# A nanobody around a tryptophan of an arginine phosphatase

A tryptophan on a helix, with leucines and charged residues nearby, is the landmark of this site on the low molecular weight protein arginine phosphatase from a Clostridiaceae bacterium. The structures and binding effects described here may be believable, but all are computed and none is measured.

Target sequence: MTTNKKILFVCTGNTCRSPMAEALFNTMNTNDQWQAESAGLAAFDGEGPSDTAVAVMRDVYSADISGHRSRRFDCRMMDQVDWILTMSPAQRDQLRWLCPDSEDRIMTLGDLAEEPETVIVDPYGRDYETYRSTAGELAALIEKIIAKMT

Starting nanobody (VHH): QVQLQQSGGGLVQAGGSLRLSCAASGRDLDNYPMGWFRQAPGKEREFVGGIRLDDGRITYADSVRGRFTISRDDAKATVYLQMNSLKPEDTAVYYCATVDGRRLLSGGLLEMIWGQGTQVTVSS

Backbone model:
Amino acid sequence: MTTNKKILFVCTGNTCRSPMAEALFNTMNTNDQWQAESAGLAAFDGEGPSDTAVAVMRDVYSADISGHRSRRFDCRMMDQVDWILTMSPAQRDQLRWLCPDSEDRIMTLGDLAEEPETVIVDPYGRDYETYRSTAGELAALIEKIIAKMT
Amino acid sequence: QVQLQQSGGGLVQAGGSLRLSCAASGRDLDNYPMGWFRQAPGKEREFVGGIRLDDGRITYADSVRGRFTISRDDAKATVYLQMNSLKPEDTAVYYCATVDGRRLLSGGLLEMIWGQGTQVTVSS
Repeated sequence: MTTNKKILFVCTGNTCRSPMAEALFNTMNTNDQWQAESAGLAAFDGEGPSDTAVAVMRDVYSADISGHRSRRFDCRMMDQVDWILTMSPAQRDQLRWLCPDSEDRIMTLGDLAEEPETVIVDPYGRDYETYRSTAGELAALIEKIIAKMT
Repeated sequence: QVQLQQSGGGLVQAGGSLRLSCAASGRDLDNYPMGWFRQAPGKEREFVGGIRLDDGRITYADSVRGRFTISRDDAKATVYLQMNSLKPEDTAVYYCATVDGRRLLSGGLLEMIWGQGTQVTVSS
């Protein structure tokens, strides 16, 4: 058995959306060939996840992301992963603009889930219910993505 | 470090056109991919379009494709955003931006360099 295929979830700060997506994928996925990581386009290295994201993931998904530490995306990470999944078309297009040789590996979650107009809005600074709704949107897309990978 | 000076912008009626300019202070644009972003009040800054470093192709966000055109004048170290068929939803502060492309290709951190911003307002 090999676990040599990786997805990189990318959002802005790597403290809210992408750590939740990473944990959802790794919790829901039963195909041991695939694993998920995450990074942020404007992240500072070493920050913990949003307290609200930690609470939602624990309460609703029985997943502990409190050990997550943010990291800033750079194009070298593309050499270490098979797919880059962004939260919005704007982030996808920014990465396609900046990172050479990678255009076809960079998609939104919606692109891969065949829901191309979907945008995962940044819940930063919002309440628990907003984070829970965001996590639910991520989970629905990730479920579809996992189904296509099996 | 490269500095970006923007010009253009203003108020225009829906269906109208504007051209924005972004002049870079350096002479070496070969290592600096040039792009345009915009930010409407209360929204995230979003990519509009840009000139890729690796092959010089120009990419556009879906919302502006066919209406906006990016060009550059290497002699003046300037990039332009020609905006046609403007809509009220194009109202935003527009920013040109770049990054040191050598850092992208050698695994450096992404440190965006931003222009000062130019208001574009499209009235209905």

Numbering is sequential along each chain and follows no antibody scheme. At the start, the binder's Pro33, Phe37, Phe47, Arg52 and Met112 surround that tryptophan, the target's Trp97. Each variant is made from the running best and compared with it.

## CDR3 and CDR1 along the target's loop and helix

What does G107T do in CDR3?

Result: The predicted effect is positive, and this variant becomes the running best. Threonine keeps glycine's backbone hydrogen bond to the target's Arg76. Among other adjustments, the binder's Gly108 gains a backbone hydrogen bond with the target's Cys75, and its Val99 settles against the target's Leu98. Being less flexible than glycine, threonine may steady the loop.

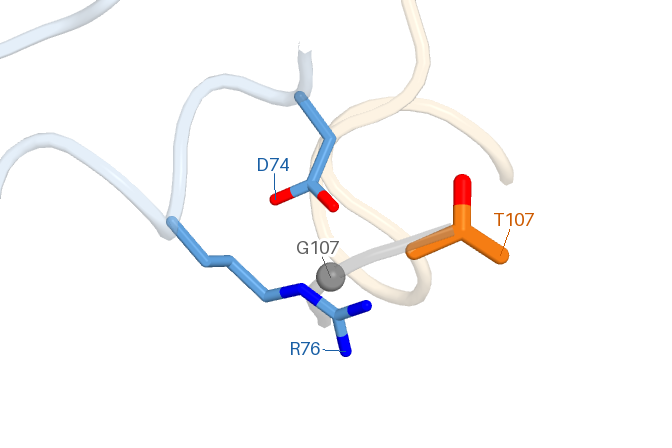
G107T is shown with the old residue in gray, the new one in orange and the target's Asp74 and Arg76 in blue. Each close-up shows one of several predicted models, with close polar atoms joined by dashes; the text follows the consensus of the predictions, so the two can differ.

How does P33I/L104D, spanning CDR1 and CDR3, fare?

Result: It ranks lower and is dropped. Ile33 rests against the target's Trp97 and Leu98, which proline only grazes, but Asp104 gives up leucine's packing against Leu98. The binder shifts, losing a backbone hydrogen bond to Trp97 and a salt bridge to the target's Glu103. A charge beside a nonpolar patch may be costly, though the two mutations cannot be judged separately.

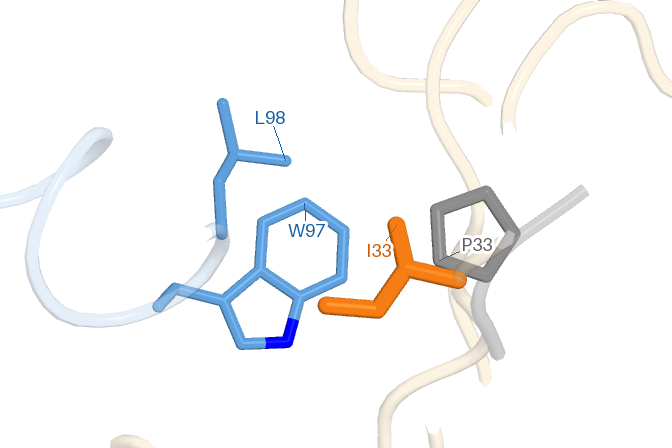
P33I is shown by the target's Trp97 and Leu98, with the old binder laid onto the new pose.

What comes of S106E/M112F, both in CDR3?

Result: The modelled interaction gets stronger, and both mutations are carried forward. Phe112 lies against the target's Trp97 and Leu98, as methionine does. Glu106 loses serine's backbone hydrogen bond to the target's Arg76 and hardly reaches that residue. An aromatic ring plausibly fits the tryptophan better than a flexible chain, but neither mutation is tested alone.

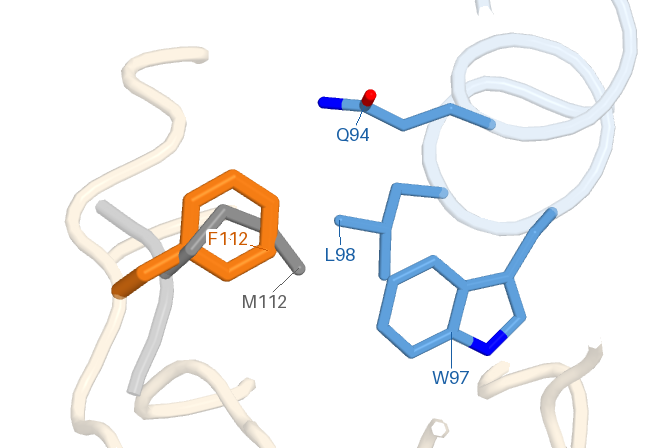
M112F is shown with the target's Gln94, Trp97 and Leu98.

How does CDR3 respond to L104Q?

Result: This mutation is predicted to be deleterious and is not kept. Glutamine trades leucine's packing against the target's Leu98 for a hydrogen bond to its backbone, and the binder's Val99 also loses its packing there. The polar bond apparently does not repay the lost nonpolar contact.

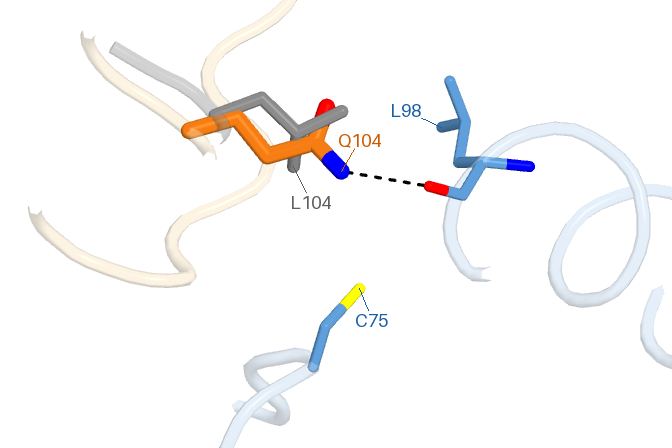
L104Q is shown beside the target's Cys75 and Leu98.

What happens with A97L, at the base of the binder's CDR3?

Result: It comes out far behind in the prediction, so alanine stays. Leucine presses against the target's Trp97, which alanine only brushes, while the binder's Thr59 loses its contact with that ring and its Asp62 loses a backbone hydrogen bond to the target's Asp93. The larger side chain may take up room the tryptophan needs, so added contact need not mean a better fit.

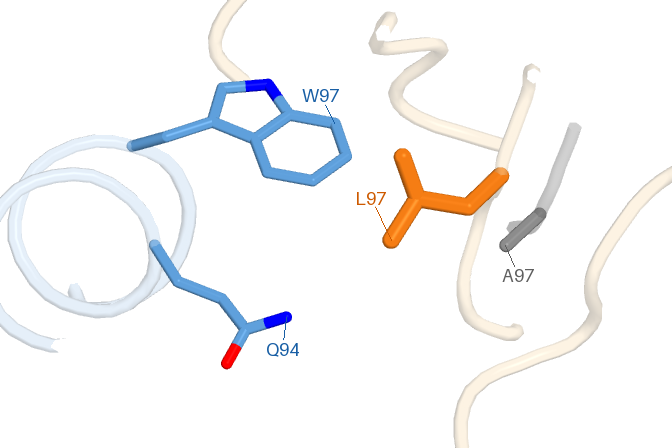
The binder's A97L is shown with the target's Gln94 and Trp97.

What is the effect of G35T/T107V, in CDR1 and CDR3?

Result: The predicted effect is strongly negative, and the running best stands. In that design, Gly35 just reaches the target's Trp97 and Thr107 makes a backbone hydrogen bond to the target's Arg76. The variant cannot be placed reliably, so its contacts are unknown. Crowding near the tryptophan or loss of the hydroxyl at 107 could each contribute.

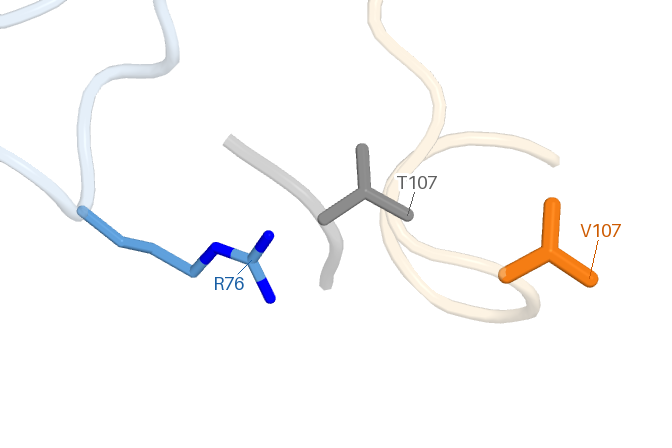
T107V is shown near the target's Arg76, with the variant laid onto the earlier design's pose.

## CDR1 and CDR2 near the target's Trp97 and Pro100

Where does G35P/D54E, in CDR1 and CDR2, rank?

Result: It ranks far lower and is discarded. Beforehand, Gly35 skims the target's Trp97 and Asp54 leans on the target's Pro100; afterwards, no dependable binding arrangement emerges. Both variants that replace Gly35 fare very poorly, suggesting that glycine matters here, although each carries a second mutation.

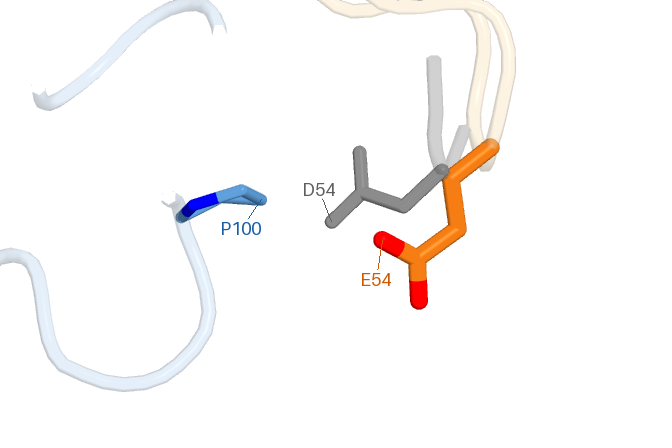
D54E is shown near the target's Pro100, with the variant superimposed on the earlier design's pose.

What does R52H change in CDR2?

Result: It is predicted to be beneficial and joins the running best. Histidine keeps arginine's contact with the target's Trp97 but gives up the salt bridge to the target's Glu103. Other contacts go too, including that of the binder's Asp54 with Pro100, so the contacts alone do not explain the gain.

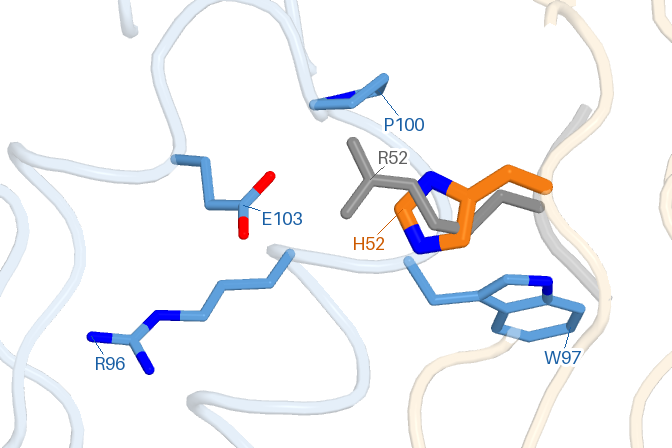
R52H is shown among the target's Arg96, Trp97, Pro100 and Glu103.

What about H52G at the same position?

Result: The predicted effect is neutral, and histidine remains. Glycine scarcely meets the target's Trp97, but the binder's Thr59 regains contact with the ring and its Asp62 regains the hydrogen bond to the target's Asp93. These may compensate, or the earlier gain may owe more to removing arginine than to adding histidine.

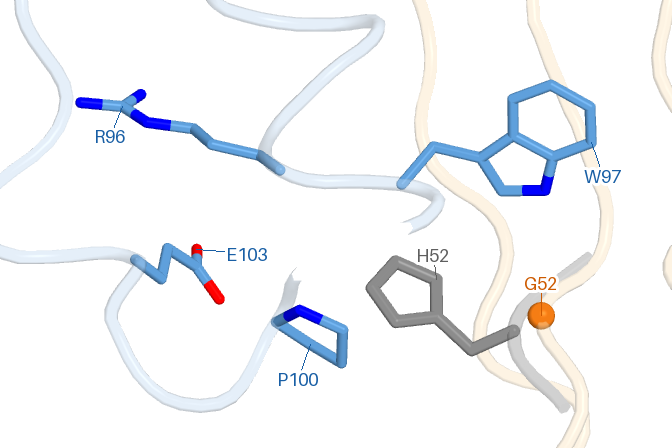
H52G is shown among the target's Arg96, Trp97, Pro100 and Glu103.

## CDR3 between the target's Arg72 loop and Leu98

What follows when G108A adds a methyl group to CDR3?

Result: The variant ranks about the same and is not adopted. Alanine preserves the backbone-to-backbone hydrogen bond with the target's Cys75 and adds packing against Asp74, Cys75 and Arg76. The methyl group seems to fit without bringing a net benefit.

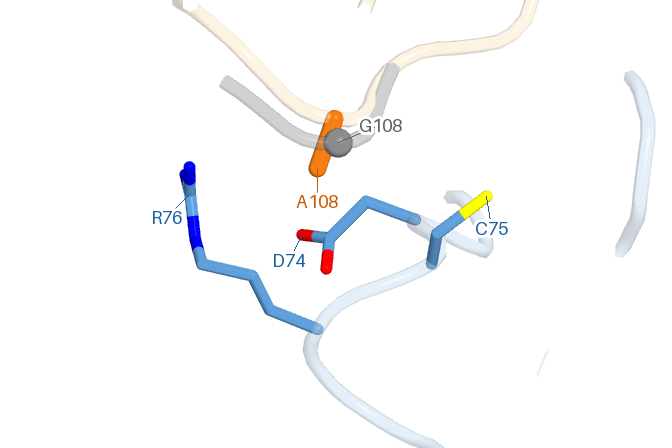
G108A is shown against the target's Asp74, Cys75 and Arg76.

How does the neighbouring L109I compare?

Result: It comes out level in the prediction, so leucine stays. Leucine rests on the target's Asp74, whereas isoleucine only grazes it. Contact between a nonpolar side chain and this charged residue probably contributes little.

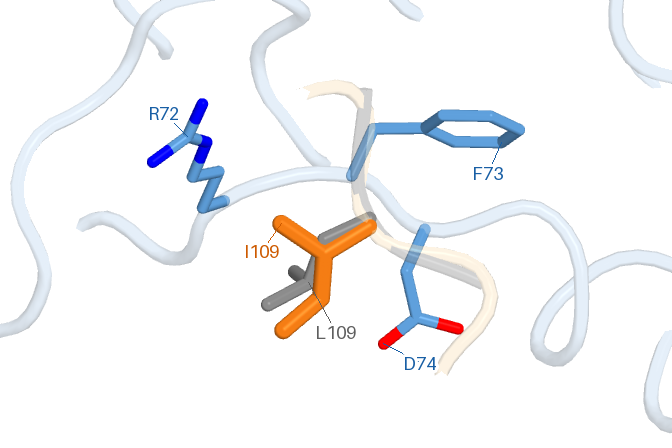
L109I is shown with the target's Arg72, Phe73 and Asp74.

What does L110G do one step further along?

Result: The modelled interaction gets weaker, and the mutation is dropped. The backbone hydrogen bond to the target's Arg72 survives, but leucine's packing against the target's Phe73 and Leu98 disappears. The binder's Pro33 and Val99 also lose their hold on Leu98, suggesting that Leu110 helps organize a nonpolar cluster.

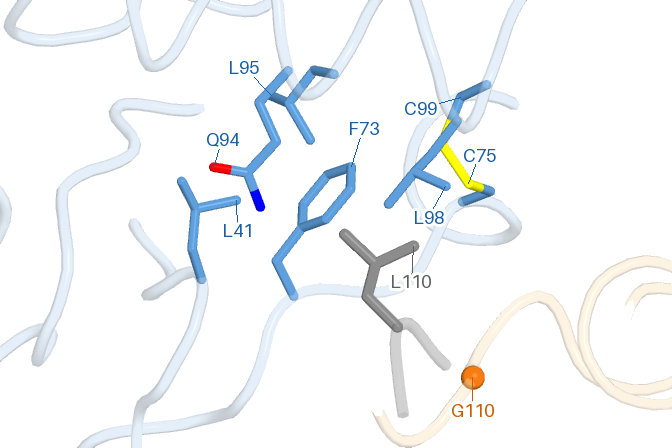
L110G is shown with target residues including Phe73, Cys75, Leu95 and Leu98.

How does L104A fare in the same loop?

Result: It is predicted to be strongly deleterious, and leucine is retained. In the running best, Leu104 only lightly touches the target's Cys75 and Leu98, and alanine makes no lasting contact with the target. So small a loss does not explain so large an effect. Since the aspartate and glutamine variants also fall behind, leucine's nonpolar bulk may support the shape of CDR3.

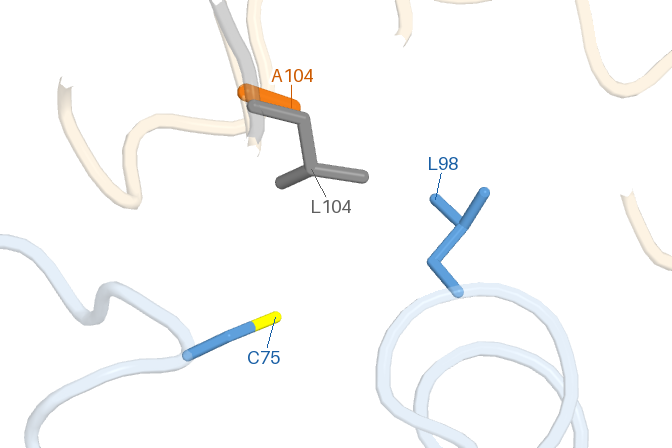
L104A is shown beside the target's Cys75 and Leu98.

What happens with F112K, toward the end of CDR3?

Result: The variant ranks far lower and is set aside. Phe112 nestles against the target's Gln94, Trp97 and Leu98, whereas the lysine variant has no trustworthy placement. Methionine and phenylalanine both sit on this largely nonpolar surface, so the cost of burying a charge is a likely cause.

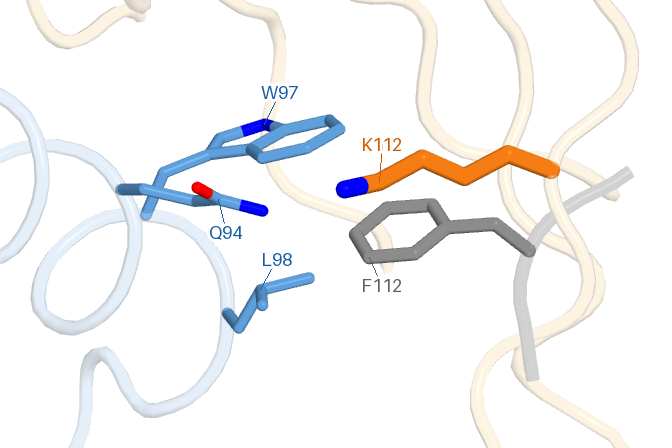
F112K is shown with the target's Gln94, Trp97 and Leu98.

## The three CDRs by the target's Glu103, Trp97 and Asp74

What is the effect of R57G in CDR2?

Result: The predicted effect is negative, so arginine stays. Its salt bridge to the target's Glu103 vanishes, glycine finds no stable contact instead, and the binder's Pro33 loses its packing against Trp97. With Arg52 already replaced, Glu103 is presumably left without a charged partner on the binder.

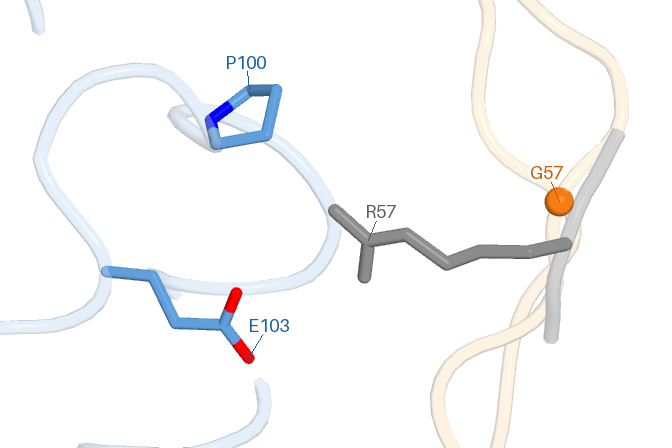
R57G is shown near the target's Pro100 and Glu103.

How does CDR1 respond to M34L?

Result: The modelled interaction is essentially unchanged, and methionine is kept. Either residue only skims the target's Trp97, and the binder's Pro33 loses its contact with that ring at no evident cost. This side chain usually points into a nanobody's core, where leucine may be a close substitute.

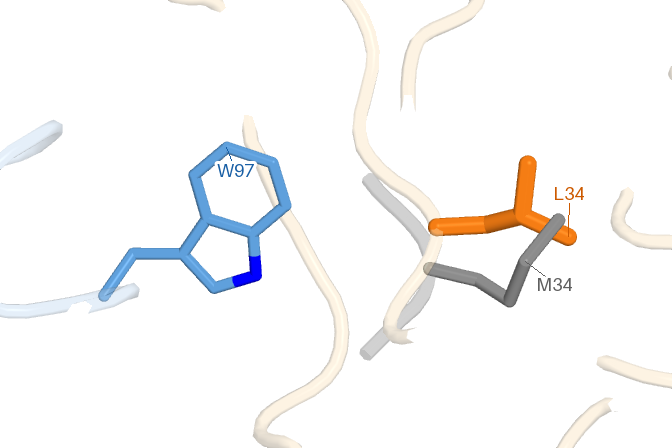
M34L is shown near the target's Trp97.

Where does L109N, a polar substitution in CDR3, rank?

Result: It ranks alongside the running best, which stays in place. Asparagine loosens leucine's contact with the target's Asp74, while contacts appear elsewhere, such as the binder's Leu110 against the target's Cys75. Together with L109I, this suggests that position 109 is tolerant.

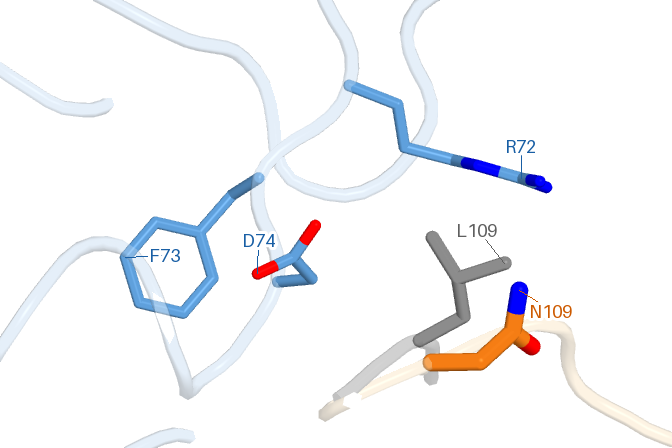
L109N is shown with the target's Arg72, Phe73 and Asp74.

## The whole interface

The best design overall carries R52H/S106E/G107T/M112F. It ranks far higher than the start, and its interface is predicted with confidence.

Final nanobody: QVQLQQSGGGLVQAGGSLRLSCAASGRDLDNYPMGWFRQAPGKEREFVGGIHLDDGRITYADSVRGRFTISRDDAKATVYLQMNSLKPEDTAVYYCATVDGRRLLETGLLEFIWGQGTQVTVSS

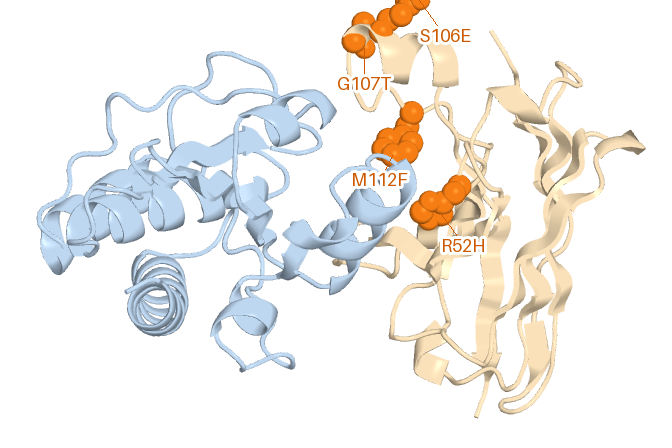
The final complex is shown with the target in pale blue, the binder in pale orange and the side chains that differ from the start as orange spheres.

What does this target want from a binder?

The predictions favor a largely nonpolar enclosure for the target's Trp97 and Leu98. The binder supplies it with an aromatic Phe112, a bulky Leu110, Pro33 and Val99, along with the framework's Phe37 and Phe47, which no variant tests. Leucine is preferred at 104 despite its light contact, and histidine or glycine is preferred to arginine at 52.

Around this centre, the binder's Thr107, Gly108 and Leu110 make backbone hydrogen bonds to the target's Arg76, Cys75 and Arg72, with threonine favored over glycine at 107. The predictions also favor keeping the positive Arg57 opposite the target's Glu103. The salt bridges from the binder's Glu44 and Asp62 to the target's Arg17 and Arg92 are present at both start and finish, but go untested.

Binder positions 34, 108 and 109 tolerate the mutations tried. The predictions disfavor a lysine at 112, small or polar residues at 104, stripping the side chain from 57 or 110, and added bulk at the binder's Ala97. Less certainly, they also disfavor replacing its Gly35.